Mutating an antibody Fv against the toxin HicA

The surface of the bacterial toxin HicA that this antibody Fv was modelled against centres on one face of a helix, where charged side chains lie among methionine and alanine. Around it are an adjoining strand, a polar loop containing a proline, and a few aromatic residues from near the two ends of the chain.

Target sequence: MKRYKVKEVIKMLEADGWELIATKGDHRQFKHPNKKGKVTVRGQKNEVLNQFLLNSIWKQAGWK

Starting Fv: VH: EVQLVESGGGLVQPGGSLRLSCAASGFDDDPTAMHWVRQAPGKGLEWVASILPPVGYTSYADSVKGRFTISADTSKNTAYLQMNSLRAEDTAVYYCARQSPGGAKARRGLAYWGQGTLVTVSS VL: DIQMTQSPSSLSASVGDRVTITCRASQSISSKLAWYQQKPGKAPKLLIYSASYLQSGVPSRFSGSRSGTDFTLTISSLQPEDFATYYCQQYYTNVYTFGQGTKVEIK

Every structure and binding outcome here was computed, and none was measured. Residues are numbered sequentially along each chain, with no antibody numbering scheme. Binder residues carry a VH or VL label, and all others belong to HicA. Each mutant was compared with its parent, the best design up to that point. The first parent was the starting Fv, which could not be placed on HicA with any certainty.

VH Val55Gly + VL Tyr92Met was predicted to weaken binding. It removed a branched side chain from CDR-H2 and exchanged an aromatic ring in CDR-L3 for a flexible thioether. Neither parent nor mutant had a reliable pose, so the decline could not be traced to a contact.

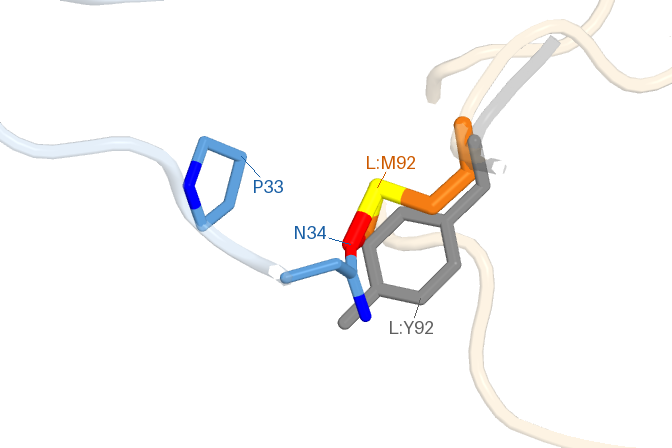
VL Tyr92Met near HicA Pro33 and Asn34, with the old binder laid onto the new pose, the old side chain in gray, the new one in orange and target residues in blue. Dashes in these pictures mark polar contacts in a single prediction; the description keeps to bonds found in a majority of the models.

VH Tyr57Asn + VL Tyr92Arg left predicted binding about the same. Tyrosines in CDR-H2 and CDR-L3 gave way to a small amide and a long, positively charged side chain. The Fv's placement stayed uncertain, and the parent was kept.

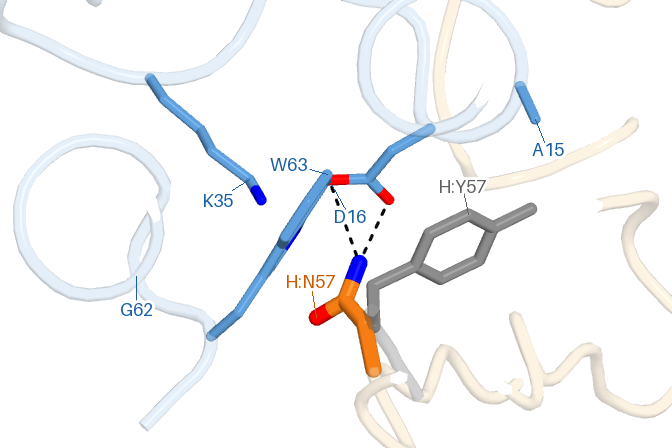
VH Tyr57Asn with HicA Ala15, Asp16, Lys35, Gly62 and Trp63.

VL Tyr92Asn + VL Thr93Asp came out level with the parent in the prediction. Making this stretch of CDR-L3 more polar and acidic did not settle the pose, and neither mutation was carried forward.

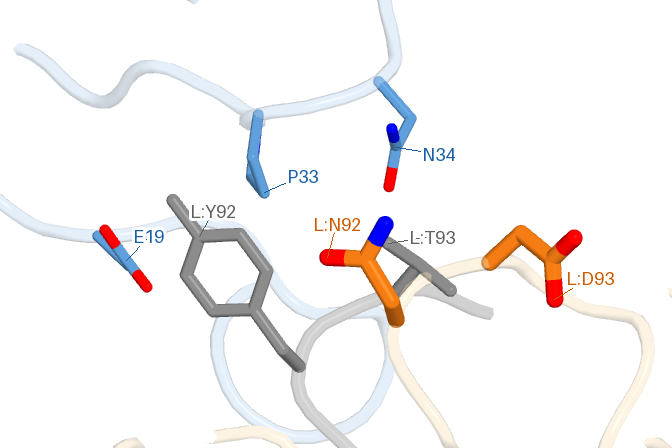
VL Tyr92Asn + VL Thr93Asp beside HicA Glu19, Pro33 and Asn34.

With VL Asn94Tyr, the Fv came out behind in the prediction. The mutation put another large ring into CDR-L3, but the structures were too uncertain to show why that was unfavorable.

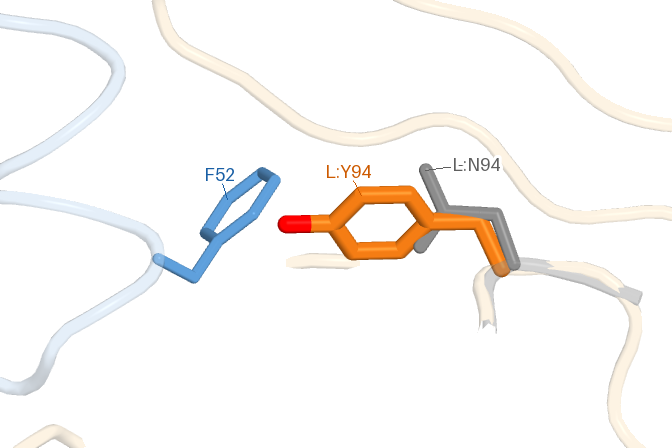
VL Asn94Tyr and HicA Phe52, with the old binder laid onto the new pose.

VH Val55Leu was predicted to weaken binding. It kept this CDR-H2 side chain hydrophobic while adding a carbon and moving the branch point outward. Again, there was no dependable pose from which to read a cause.

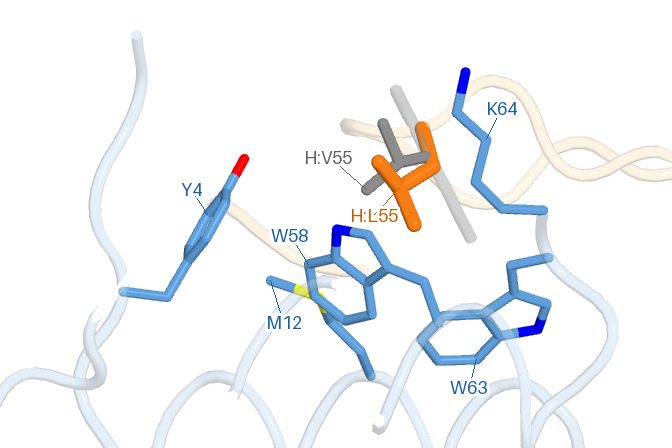
VH Val55Leu with HicA Tyr4, Met12, Trp58, Trp63 and Lys64.

VH Ala33Met came out far ahead in the prediction and became the new parent. The Fv now had a defined pose, in which this CDR-H1 methionine rested against Ala15 and Asp16 at the end of the HicA helix. Methionine reaches much farther than alanine and can bend to fit a surface, so it may have supplied the packing needed to seat the antibody.

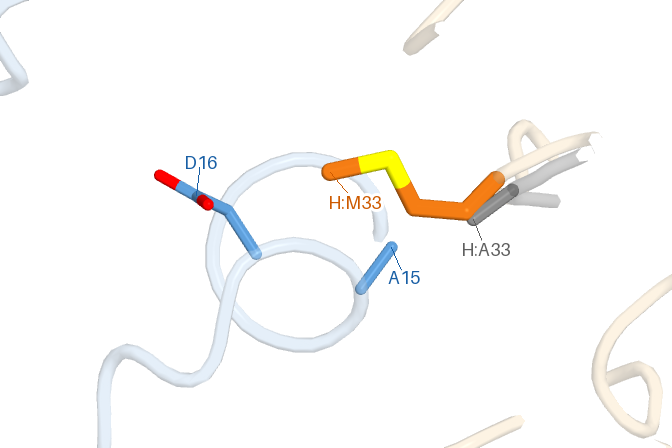
VH Ala33Met next to HicA Ala15 and Asp16.

VL Lys32Leu + VL Thr93Asn was predicted to strengthen binding, and both mutations were carried forward. In CDR-L1, VL Lys32 had formed a salt bridge with Glu19, whereas the leucine only grazed Pro33. In CDR-L3, VL position 93 brushed Asn34 both before and after. These contacts did not explain the gain, and neither mutation can take the credit alone. Exposed salt bridges often contribute little because water already solvates both charges well, which may be why this one was expendable.

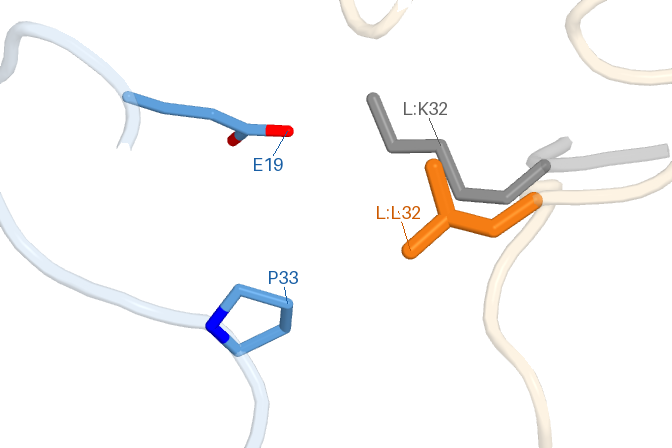
VL Lys32Leu with HicA Glu19 and Pro33.

VH Arg108Lys + VL Asn93Lys fell behind the parent in the prediction. VH Arg108 in CDR-H3 had lain against Ala15 and Gly17, but the lysine made no lasting contact, and neighboring VH Arg107 took up packing on Gly17. VL position 93 still only skimmed Asn34. Lysine preserves arginine's charge but lacks its broad, flat guanidinium group, which may suit this shallow spot. The added charge in VL could also have contributed.

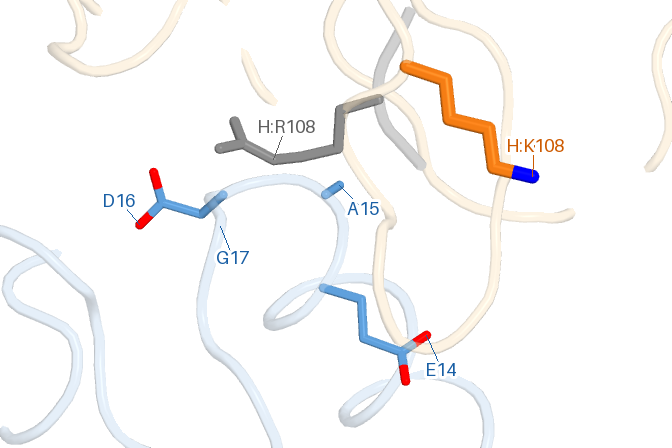
VH Arg108Lys beside HicA Glu14, Ala15, Asp16 and Gly17.

VH Asp30Glu made no appreciable difference to predicted binding and was not kept. Either acid at this CDR-H1 position packed against Lys11 and formed a salt bridge with it. The extra methylene apparently fitted without adding anything useful.

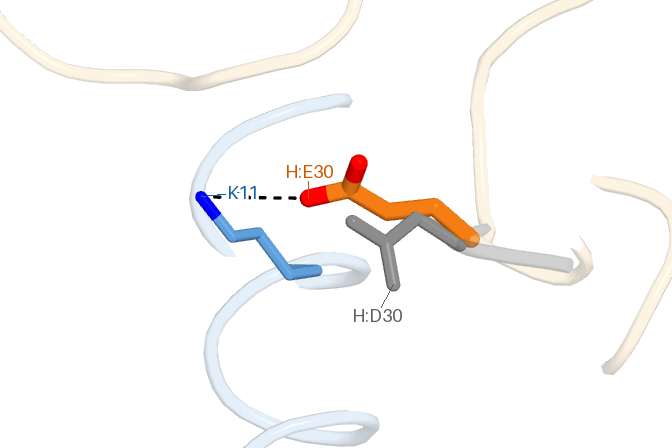
VH Asp30Glu and HicA Lys11.

For VH Arg107Phe + VH Gly109Ser, the prediction was weaker binding. Neither original CDR-H3 residue had touched HicA consistently. The phenylalanine packed against Glu14, the serine found no stable partner, and VH Met33 gained packing on Ala15. The added contact thus did not pay off, perhaps because a nonpolar ring is a poor neighbor for a glutamate, or because losing the glycine restricted the loop.

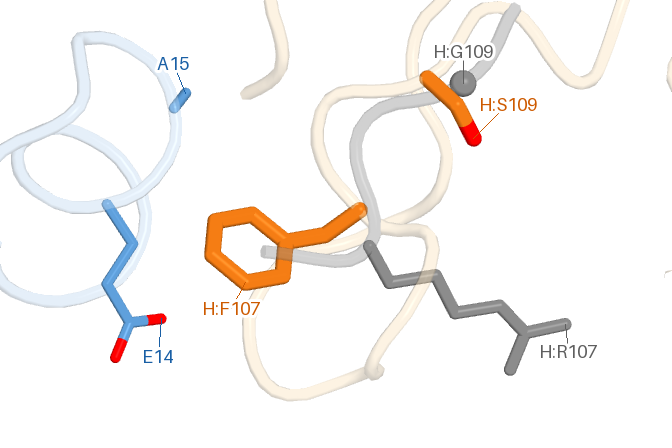
VH Arg107Phe + VH Gly109Ser near HicA Glu14 and Ala15, with the old binder laid onto the new pose.

VH Arg107Phe on its own was predicted to weaken binding greatly. Here the ring scarcely reached Glu14, and nearby contacts shifted: VH Ala106 replaced VH Arg108 against Gly17, and VL Leu32 settled onto Pro33. Although VH Arg107 had no persistent target contact, it may have supported the shape of CDR-H3 or offered a favorable charge near this acidic part of HicA.

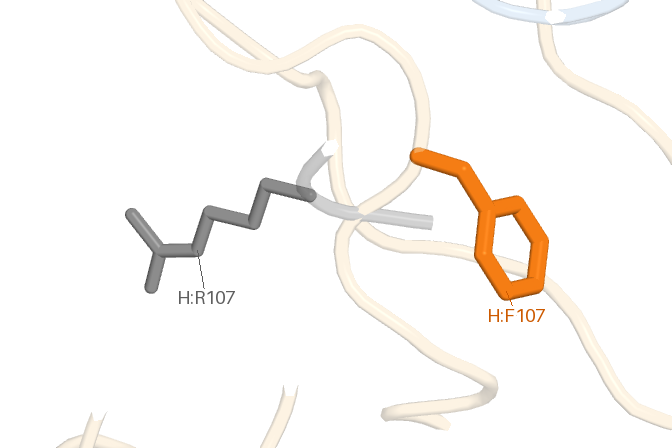
VH Arg107Phe, with no HicA residue close enough to be drawn.

VH Ala106Ser finished about even with the parent in the prediction. The CDR-H3 alanine had made only glancing contact with Glu19, while the serine hydrogen-bonded to it. That bond probably did little more than replace bonds to water, and the alanine stayed.

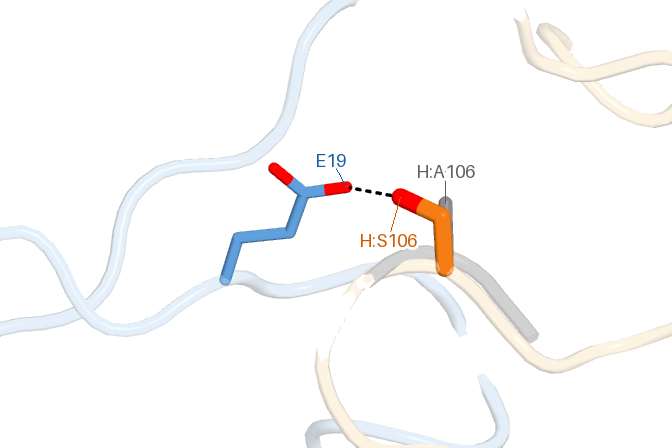
VH Ala106Ser next to HicA Glu19.

VH Arg107Phe + VL Asn94Tyr came out far behind in the prediction. Neither position had held a steady contact in the parent, yet the mutant could no longer be placed reliably on HicA. Each mutation had been unfavorable alone, though the VL one was tried in an earlier parent, and combining them brought no rescue.

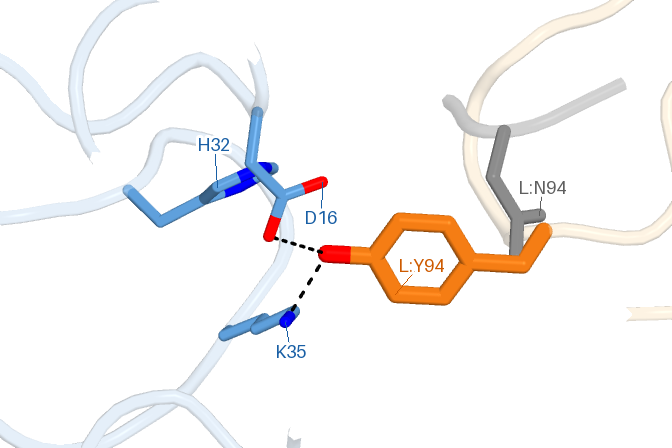
VL Asn94Tyr with HicA Asp16, His32 and Lys35.

VH Asp30Phe + VH Gly102Ala came out ahead in the prediction, and the double mutant became the parent. VH Phe30 gave up the aspartate's salt bridge to Lys11 but spread across Tyr4, Glu8, Lys11 and Met12. In CDR-H3, VH Ala102 packed against Lys11, which the glycine had hardly touched, while VH Pro31 lost its packing there. A tyrosine, a methionine and the carbon stems of charged side chains can together make a good seat for an aromatic ring. That plausibly outweighed the lost salt bridge, although the ring's share could not be separated from the alanine's.

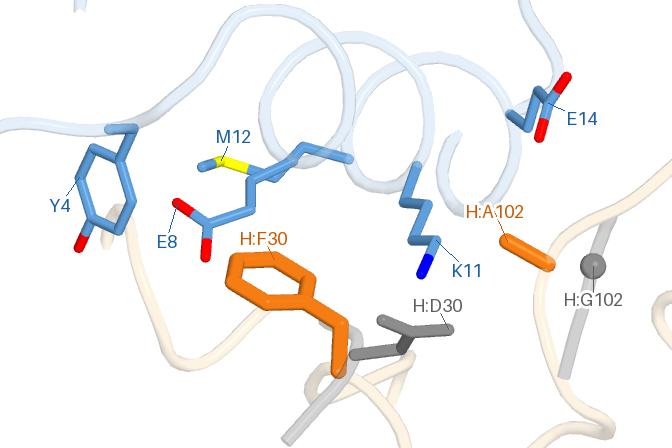
VH Asp30Phe + VH Gly102Ala with HicA Tyr4, Glu8, Lys11, Met12 and Glu14.

VH Phe30Asn + VL Tyr92Val was predicted to weaken binding sharply. The broad contact of VH Phe30 shrank to a light touch on Lys11, and VH Pro31 resumed its packing there. VL Tyr92 had lain against Pro33 and Asn34 with a backbone hydrogen bond to Asn34, and the valine kept only the Pro33 contact. Removing rings from two separate parts of the interface probably accounted for the drop, in unknown proportions.

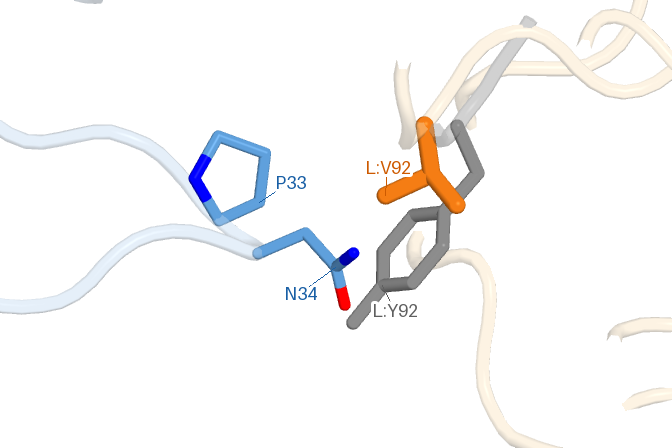
VL Tyr92Val beside HicA Pro33 and Asn34.

VH Leu52Val put the Fv far behind its parent in the prediction. The CDR-H2 leucine had nestled against Met12 and Trp63, and with valine the whole pose became uncertain. Both residues are hydrophobic, which suggests that this patch needed the reach and shape of leucine.

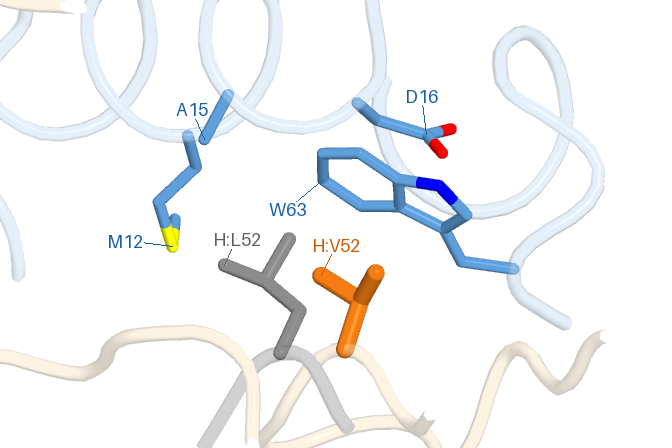
VH Leu52Val with HicA Met12, Ala15, Asp16 and Trp63.

With VL Asn93Pro, binding was predicted to be much weaker. The proline packed against His32 and Asn34, more contact than the asparagine's faint touch on Asn34. Next door, however, VL Tyr92 lost both its packing on Asn34 and its backbone hydrogen bond to it. Proline constrains the backbone, and it likely bent CDR-L3 away from the shape those interactions required.

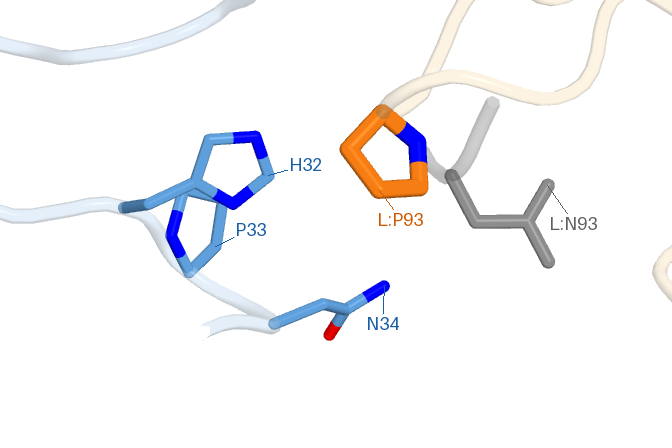
VL Asn93Pro near HicA His32, Pro33 and Asn34.

VH Ala102Tyr + VL Asn93Thr came out behind by a wide margin in the prediction. The tyrosine lost the alanine's packing on Lys11 and found no stable contact of its own, while VH Gln99 gained packing on Ala15 and VH Arg108 lost it. The restored VL threonine grazed Asn34 as the asparagine had. The ring may have been too bulky for its place and rearranged CDR-H3, though a cost from the VL reversion could not be excluded.

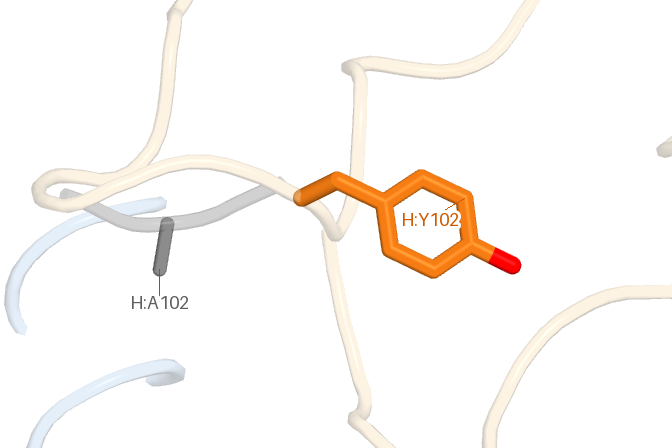
VH Ala102Tyr, with the old binder laid onto the new pose and no HicA residue close enough to be drawn.

The best design overall carried VH Asp30Phe + VH Ala33Met + VH Gly102Ala + VL Lys32Leu + VL Thr93Asn. It came out far ahead of the starting Fv in the prediction, with a confidently modelled interface.

Final Fv: VH: EVQLVESGGGLVQPGGSLRLSCAASGFDDFPTMMHWVRQAPGKGLEWVASILPPVGYTSYADSVKGRFTISADTSKNTAYLQMNSLRAEDTAVYYCARQSPAGAKARRGLAYWGQGTLVTVSS VL: DIQMTQSPSSLSASVGDRVTITCRASQSISSLLAWYQQKPGKAPKLLIYSASYLQSGVPSRFSGSRSGTDFTLTISSLQPEDFATYYCQQYYNNVYTFGQGTKVEIK

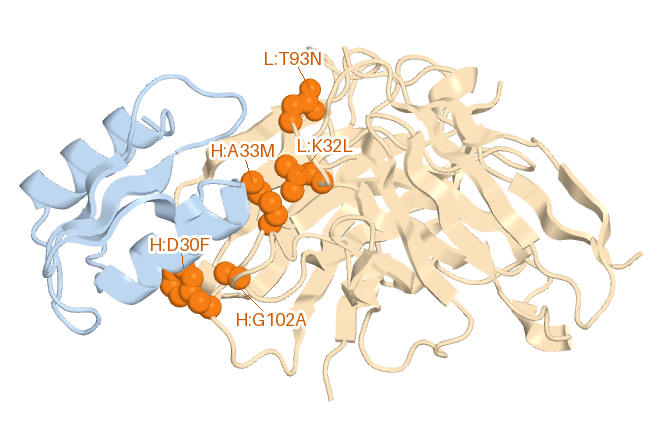
The whole final complex, with HicA in pale blue, the Fv in pale orange and the side chains that differ from the start as orange spheres.

Against HicA, the predictions favored well-fitted hydrophobic packing along the helix and its aromatic neighbors, mostly from VH. That meant a methionine at VH 33 against Asp16, the one mutation to give a large gain alone, with an aromatic ring at VH 30 across Tyr4, Glu8, Lys11 and Met12, and a leucine at VH 52 reaching Met12 and Trp63. CDR-H2 extended this cover in the final model. VH Pro54 lay on Tyr4 and Met12 with a backbone hydrogen bond to Tyr4, VH Val55 met Trp58 and Trp63, and VH Tyr57 rested on Asp16 and Trp63 while hydrogen-bonding to Lys35.

In CDR-H3, the favored design had a small side chain at VH 102 against Lys11 and arginines at VH 107 and VH 108, the latter lying over Ala15 and Gly17. Hydrogen bonds joined VH Gln99 to the backbone of Ala15 and the backbone of VH Gly103 to Glu14. From VL, the main contribution was a tyrosine at position 92 against Pro33 and Asn34.

The predictions argued against shortening VH Leu52, putting phenylalanine at VH 107 or placing proline at VL 93. Less certainly, since the mutations came in pairs, they also disfavored bulk at VH 102, lysine at VH 108 and loss of the rings at VH 30 and VL 92. A new hydrogen bond to Glu19 brought no predicted gain, and two salt bridges were given up in mutants that came out ahead, so the predictions favored snug packing and preserved loop shapes over those polar pairings.